# Nanobody mutations against a thioesterase-like domain

The target is a fluoroacetyl-CoA-specific thioesterase-like domain-containing protein from Bacillota.

Target sequence: MKTAVGEVQGEALTLVNTTNTAIAAESGSLPVLGTPFMLALMEKATCEAVADLLENDETTVGTAMNITHIKASAIGEVITAKAILTEVDGRKLTFHVTARNDKNELVGSGTVERFVVLAEKFLRKVEGK

Starting nanobody, numbered sequentially along the chain: EVQLVESGGGLVQAGGSLRLSCAASGRTSSIRVMGWFRQAPGKERTFVARIYTKSGKTYYADSVKGRFTISRDNAKNTVYLQMNSLKPEDTAIYYCAALTLSSSEGGSTYWGQGTQVTVSS

Modelled complex:
């Protein structure tokens, strides 16, 4: 384990349906889990992993993702993403992420980076205030 | 920076108990989680337990659930590991660890120097 305090991790589930397919994402033409939606599920897992590390005025924003999607998932399948915090470097958090189906087969994996920010201050900068 | 100092290790007979302490000093206000790892001779350092400073949530390795309890004294920035029903396989150097994080100063991980626990059969 590369983190100092054990397996800091999170997970998220989704059901593959007509709202999260490649067709729905406009990222492909088949009725299978869209890669953008698998990545979104992985990011949700990273948010869950970090939630207990944050104070009330803090959040994280995604800054980089490098993932592979190696197995298609049909409508009706349940997909679980898991995220494990692997590195803390200043405000940058790096996660190893996986997604698996209900047969426990790997459908995707990779890395996600998130950055710790003050929520209100970050929004003011984005909005030009 | 954060300094961590462990204490409470020693020699104990199987079935006995020990209580480890880890005192944090320095810039302790940014500590978000503290925990314990252990390293047996010739093996990698492995997770034992952690406690989150905000929520107080605790997590344990399967091998110690029900026997070990992590707790924290917020006033003294000290965590404890109460180890009951000790077994020879619990023999290891026990390390305290802390994770710091803040939006202004960032974060890092910190380790103590370790304290030896030896459980004789």
């Amino acid at each position: 384990m590369k983190t100092a305090v054990g397996e800091v991790q999170g997970e998220a589930l989704t059901l593959v349906n007509t709202t999260n397919t490649a067709i729905a994402a406009e990222s492909g033409s088949l009725p299978v889990l869209g890669t953008p939606f698998m990545l979104a599920l992985m990011e949700k897992a990273t948010c869950e992993a970090v939630a207990d590390l944050l104070e009330n005025d803090e959040t994280t924003v995604g800054t980089a993702m490098n993932i592979t999607h190696i197995k298609a998932s049909a409508i009706g399948e349940v997909i679980t993403a898991k995220a494990i915090l692997t590195e803390v470097d200043g405000r940058k958090l790096t996660f190893h992420v996986t997604a698996r189906n209900d047969k426990n087969e790997l459908v995707g994996s990779g890395t996600v980076e998130r950055f710790v920010v003050l929520a209100e201050k970050f929004l003011r900068k984005v909005e030009g205030k | 920076e954060v300094q961590l100092v462990e204490s409470g290790g020693g020699l104990v007979q199987a079935g006995g108990s020990l209580r480890l302490s880890c005192a944090a000093s320095g810039r302790t206000s940014s500590i978000r989680v503290m925990g314990w790892f252990r390293q047996a001779p010739g093996k990698e350092r492995t997770f034992v337990a952690r406690i989150y400073t905000k929520s107080g949530k605790t997590y344990y390795a399967d091998s110690v659930k029900g026997r070990f309890t992590i707790s924290r004294d917020n006033a003294k920035n000290t965590v404890y590991l109460q180890m009951n029903s000790l077994k020879p396989e619990d023999t290891a150097i026990y390390y305290c660890a802390a994770l710091t994080l803040s939006s202004s100063e960032g974060g890092s991980t910190y380790w103590g120097q370790g304290t030896q626990v030896t459980v004789s059969s």

All structures and effects described here come from a structural model, so they are plausible predictions that no measurement has confirmed.

## 1. K54Y

The mutation K54Y, in the nanobody's CDR2, is predicted to impair binding. The lysine hydrogen-bonds to the target's N56 and to the backbone of target L54. With tyrosine, the model finds no reliable bound arrangement, so there are no new contacts to compare. A bulky, rigid ring may fit poorly against this target loop.

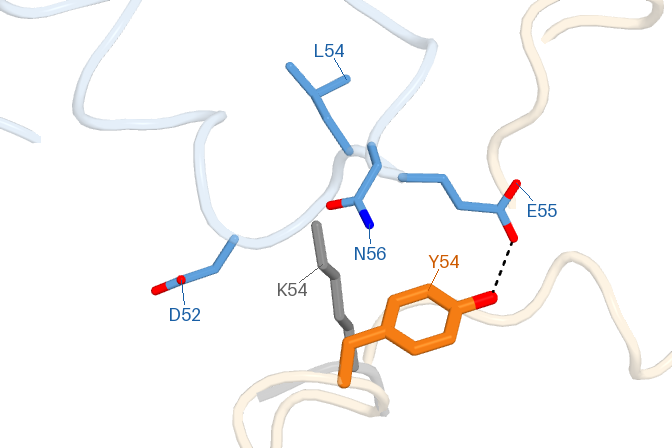
K54Y beside target D52, L54, E55 and N56, with the old side chain in gray, the new one in orange and target residues in blue. Here and below, any dashes link polar atoms that lie close in one sampled model; the text follows the consensus of the predictions, so the two can differ.

## 2. R32H

Made in CDR1 of the starting design, R32H is expected to hurt badly. The arginine hydrogen-bonds to the backbone of target L53, lies against L53 and E55, and forms salt bridges with E55 and E58. The histidine variant cannot be placed on the target with confidence. Shorter, stiffer and mostly uncharged, histidine is probably a poor substitute for a flexible chain that reaches these polar partners.

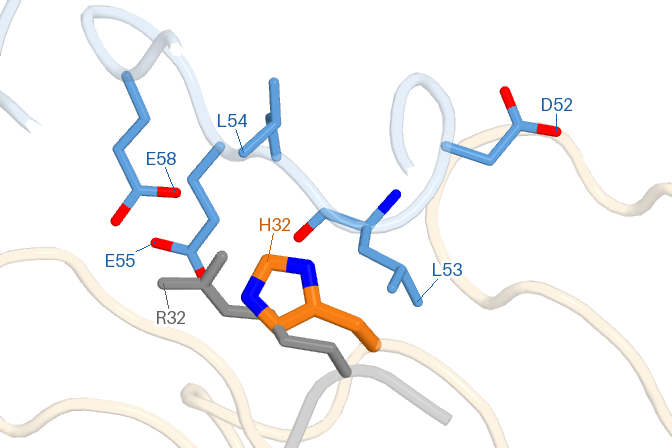
R32H with target D52, L53, L54, E55 and E58.

## 3. V33A

With V33A, also in CDR1, the nanobody is predicted to bind better. Valine rests against target V5 and L53, whereas alanine only grazes L53. The contacts alone do not explain the gain, though removing a branched side chain may let neighboring residues settle more comfortably. This variant becomes the best design so far.

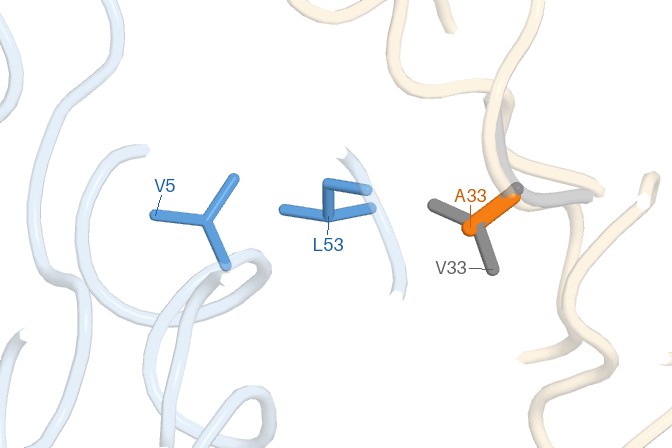
V33A with target V5 and L53.

## 4. R32S

Added to the V33A design, R32S is predicted to impair binding. Serine retains the packing on target L53 and the hydrogen bond to its backbone, but gives up all contact with E55 and E58. In CDR3, L101 now touches target L93, and S103 packs against and hydrogen-bonds to target E58. These additions do not seem to compensate for a side chain too short to reach the glutamates, and R32 stays.

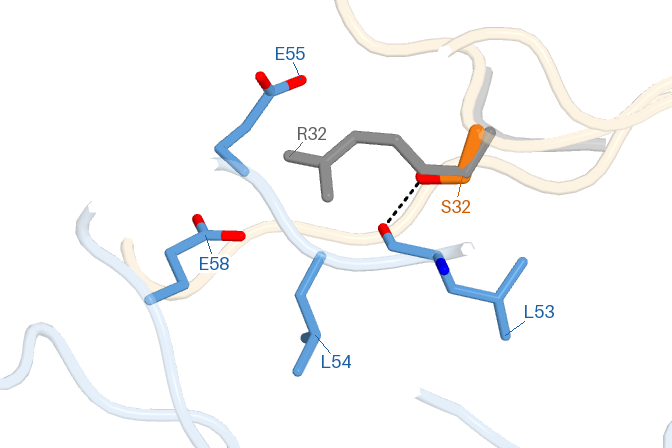
R32S with target L53, L54, E55 and E58.

## 5. R32Q

R32Q is expected to leave binding about where it is in the best design so far. Glutamine lies against target L53 and hydrogen-bonds to E55, while the salt bridges and the bond to the L53 backbone disappear. As with serine, the nanobody's L101 gains target L93 and its S103 engages target E58. Positive charge therefore appears dispensable if the side chain is long, flexible and polar enough to reach a glutamate. With no clear gain, arginine is retained.

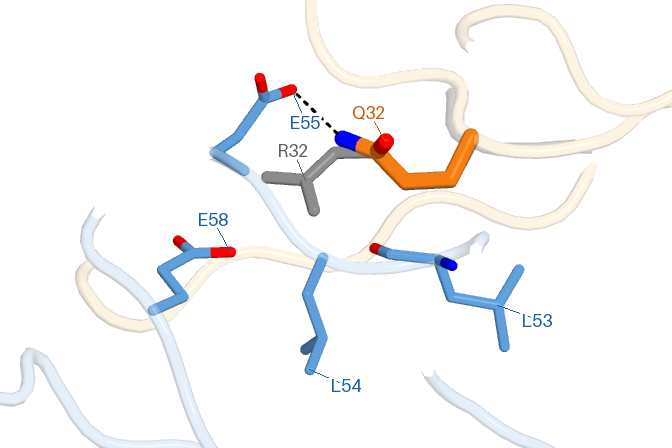
R32Q with target L53, L54, E55 and E58.

## 6. Y52R

The CDR2 variant Y52R is predicted to bind worse than the V33A design. Tyrosine packs against target D52 and L53 at the end of a helix. Arginine touches the same residues and adds hydrogen bonds to their backbones. Nearby, the nanobody's K54 gains a salt bridge with target E55, while its K57 stops packing on target D52.

Extra polar bonds need not pay, since their partners must first shed water. A flat ring may cover this surface at a lower cost than a flexible, charged chain, and Y52 is kept.

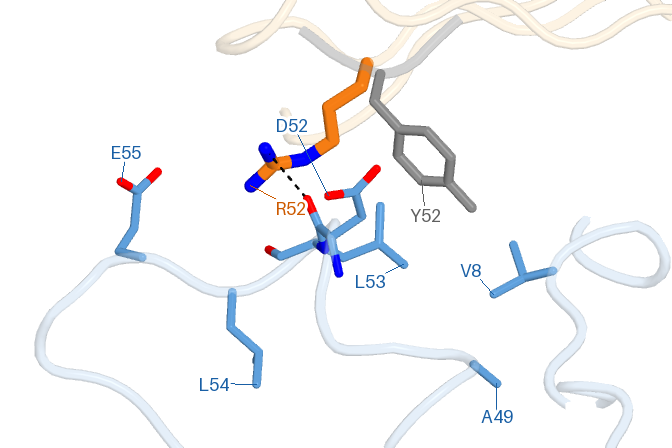
Y52R with target V8, A49, D52, L53, L54 and E55.

## 7. L101F and G107A

Together, the CDR3 mutations L101F and G107A are expected to hurt. Leucine contacts target L53 and V116, and phenylalanine keeps V116 but trades L53 for L93. Glycine makes a backbone-to-backbone hydrogen bond with target G90, which alanine replaces with packing on V88.

Elsewhere, the nanobody's S55 gains a hydrogen bond to target D52, but R50 loses target V8, and S103 loses target V117 and L118. The larger side chains may shift CDR3 out of place. Neither mutation can be blamed separately, and neither is carried forward.

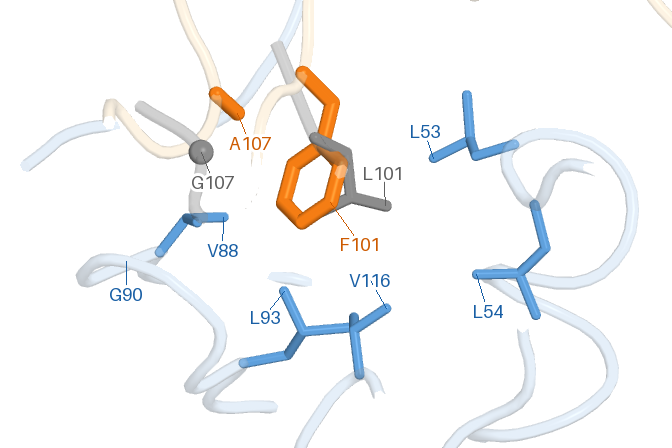
L101F and G107A with target L53, L54, V88, G90, L93 and V116.

## 8. S103L

Little change in predicted binding follows from S103L in CDR3. Serine lies along the target strand formed by V116, V117 and L118. Leucine keeps these contacts and extends to E58 and R91, while the nanobody's T109 picks up target T3. There is room for a larger side chain, but the added contact brings no evident benefit, perhaps because it puts a hydrocarbon beside charged residues. The best design so far still carries V33A alone.

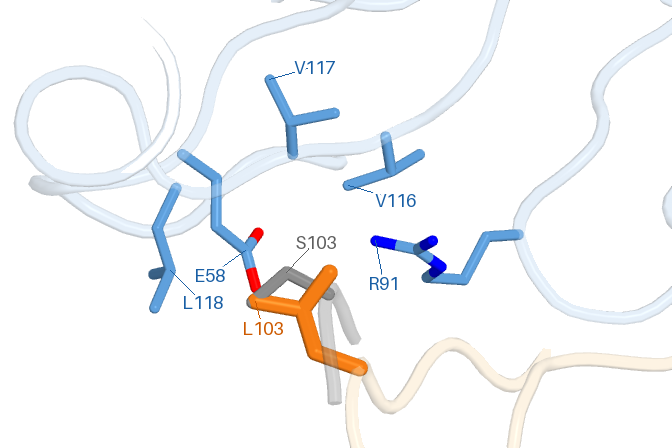
S103L with target E58, R91, V116, V117 and L118.

## 9. R32V

R32V is predicted to impair binding severely. The model no longer settles on a complex in which to compare arginine's contacts with target L53, E55 and E58. Valine is short, branched and nonpolar, so it probably offers the glutamates nothing, and it also lacks the hydroxyl of the less damaging serine.

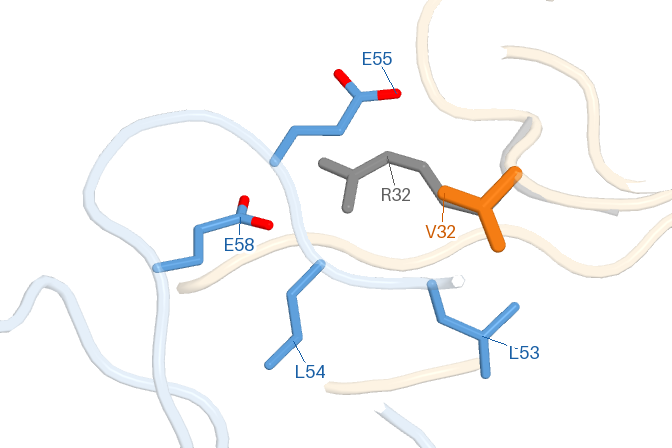
R32V laid onto the earlier design's pose, with target L53, L54, E55 and E58.

## 10. G107T

The nanobody is predicted to bind worse with G107T in CDR3. Glycine's backbone pairs with that of target G90, whereas the threonine variant has no dependable placement. Glycine permits close approach and backbone angles that other residues resist, and either property could matter here. The loss of the same bond in the variant containing G107A fits this reading. G107 remains.

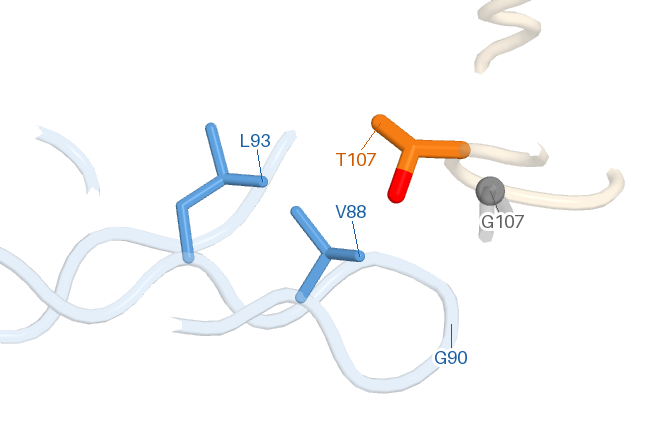
G107T with target V88, G90 and L93.

## 11. E105A

E105A, in CDR3, is expected neither to help nor to hurt appreciably. Neither glutamate nor alanine makes a lasting contact with the target, which suggests that this side chain contributes little to recognition. The mutation is not adopted.

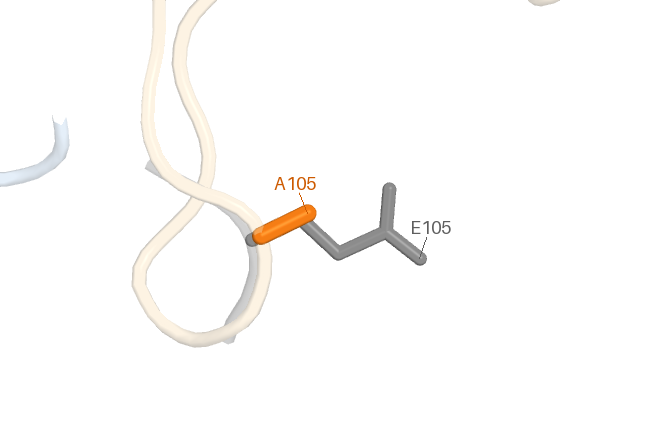
E105A, with no target residue close enough to be drawn.

## 12. T100D

Another CDR3 mutation, T100D, is predicted to impair binding. Threonine only brushes target V88, yet with aspartate the modelled complex becomes uncertain. So slight a contact does not explain the result. The new charge might disturb the loop between the nanobody's L99 and L101, which do engage the target. T100 is kept.

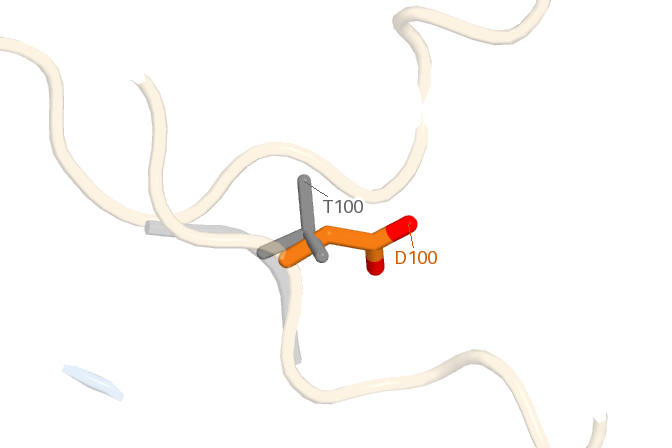
T100D, with no target residue close enough to be drawn.

## 13. R32L

The R32L variant is predicted to bind much worse than the best design so far. Leucine could in principle imitate arginine's packing against target L53, but its side chain cannot bond to E55 or E58, and no trustworthy complex emerges. Together with valine, it suggests that hydrophobic contact alone is insufficient here.

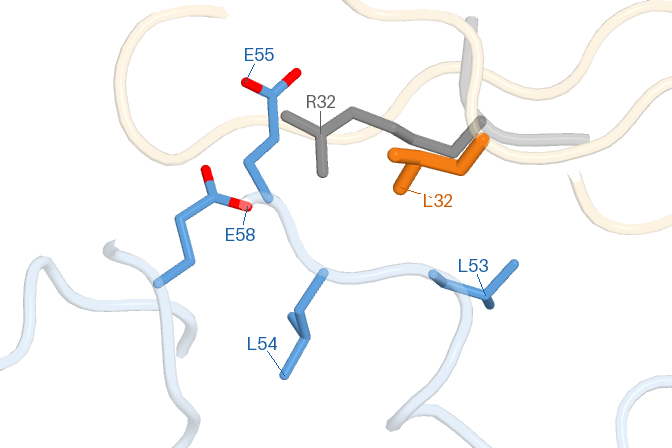
R32L with target L53, L54, E55 and E58.

## 14. S103T

Predicted binding is essentially unchanged by S103T. Threonine lies against target V116, V117 and L118 just as serine does, and its extra methyl group finds no new partner. The design continues with serine.

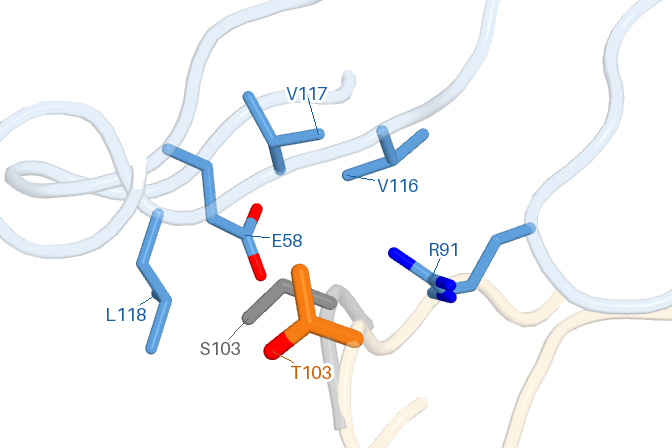
S103T with target E58, R91, V116, V117 and L118.

## 15. K54L and Y59E

The CDR2 pair K54L and Y59E is predicted to improve binding. In the V33A design, the nanobody's K54 only skims target E55, whereas leucine in its place packs against target L54 and E55. Position 59 stays peripheral, with tyrosine lightly touching target D52 and glutamate lightly touching target E7. The nanobody's R50 gains a hydrogen bond to the backbone of target G6, and K57 loses its packing on target D52.

Leucine may supply a nonpolar contact without the bulk of the tyrosine tried earlier, but the gain cannot be assigned to either mutation alone. Both join V33A in the best design so far.

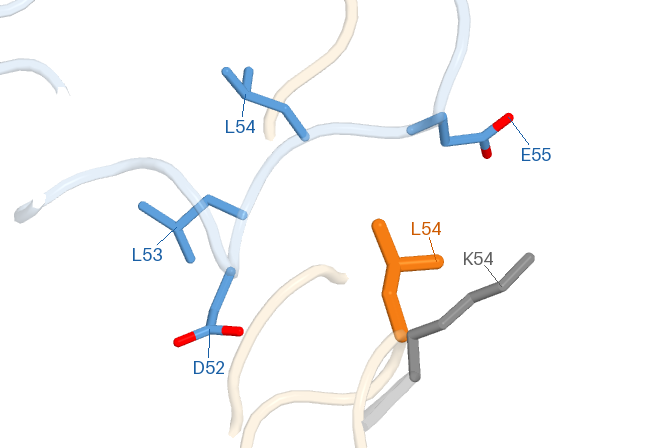
K54L with target D52, L53, L54 and E55.

## 16. R32N

On this new background, R32N is expected to hurt greatly. Arginine's bonds to target L53, E55 and E58 give way to a complex the model cannot define with confidence. Asparagine has the same amide as the tolerated glutamine but is one methylene shorter, which suggests that reach matters as well as polarity. Length cannot be the whole explanation, since the still shorter serine does less harm on the earlier background. R32 stays.

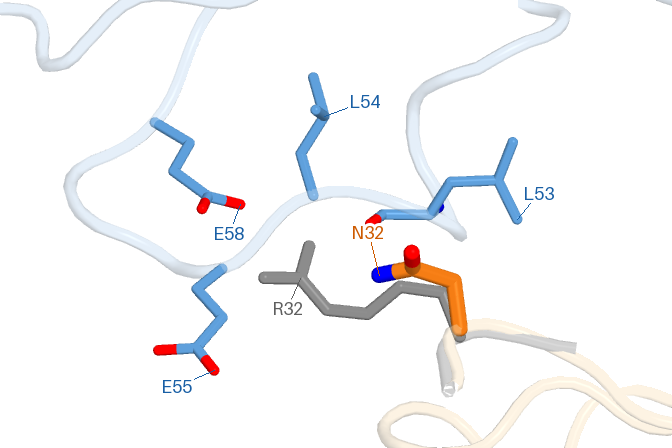
R32N laid onto the earlier design's pose, with target L53, L54, E55 and E58.

## 17. S103A

S103A is expected to help, relative to the design carrying V33A, K54L and Y59E. Serine and alanine alike hydrogen-bond through their backbone to target E58 and pack against E58, V116, V117 and L118. The one addition is a contact between the nanobody's L101 and target L93.

These contacts say little about the gain. Alanine may avoid burying a hydroxyl without adding the bulk of leucine or threonine, though those were tried on the earlier background. The mutation is kept.

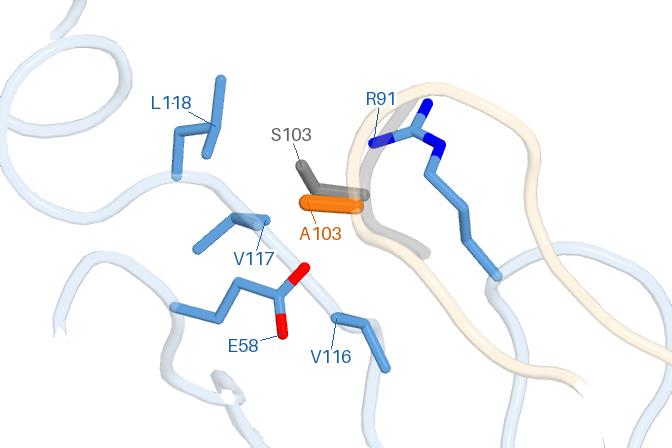
S103A with target E58, R91, V116, V117 and L118.

## What the target wants from a binder

The best design overall combines V33A, K54L, Y59E and S103A. It is predicted to bind far better than the starting nanobody, and its interface is modelled with confidence.

Final sequence: EVQLVESGGGLVQAGGSLRLSCAASGRTSSIRAMGWFRQAPGKERTFVARIYTLSGKTEYADSVKGRFTISRDNAKNTVYLQMNSLKPEDTAIYYCAALTLSASEGGSTYWGQGTQVTVSS

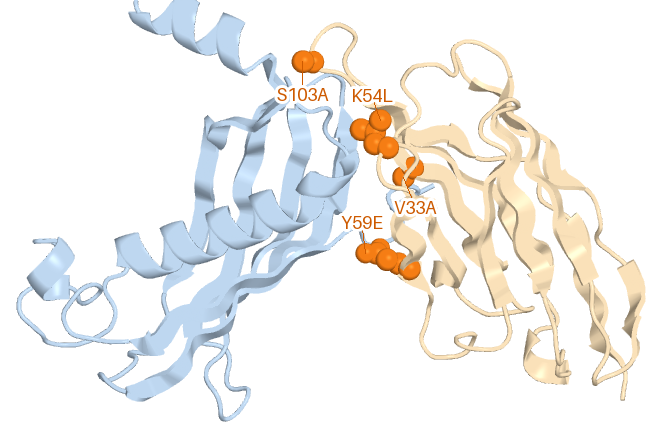
The whole final complex, with the target in pale blue, the nanobody in pale orange and the side chains that differ from the start as orange spheres.

In CDR1, the predictions favor a long, flexible, polar residue at 32. Arginine holds target L53 and forms a salt bridge with E58, and glutamine is the only tested replacement that does about as well. Alanine is preferred to valine at 33.

In CDR2, they favor tyrosine at 52 over target D52 and L53, and leucine at 54 against target L54 and E55, the latter tested only together with E59. The nanobody's R50 bonds to the backbone of target V5 and G6, and its K57 pairs with target D52, though neither is varied.

In CDR3, the leucines supply hydrophobic packing, L99 on target V5, L53 and V88, and L101 on target L93 and V116. Alanine is favored at 103, along target V116 to L118, and glycine at 107, against target G90. The nanobody's F37, T109 and W111 also touch the target's N-terminal segment.

The predictions argue against short, nonpolar or histidine side chains at 32, arginine at 52, tyrosine at 54, aspartate at 100, threonine at 107, and phenylalanine at 101 paired with alanine at 107. Added contacts are no guarantee of improvement on this surface, where trimming a side chain, as at 33 and 103, can raise predicted binding.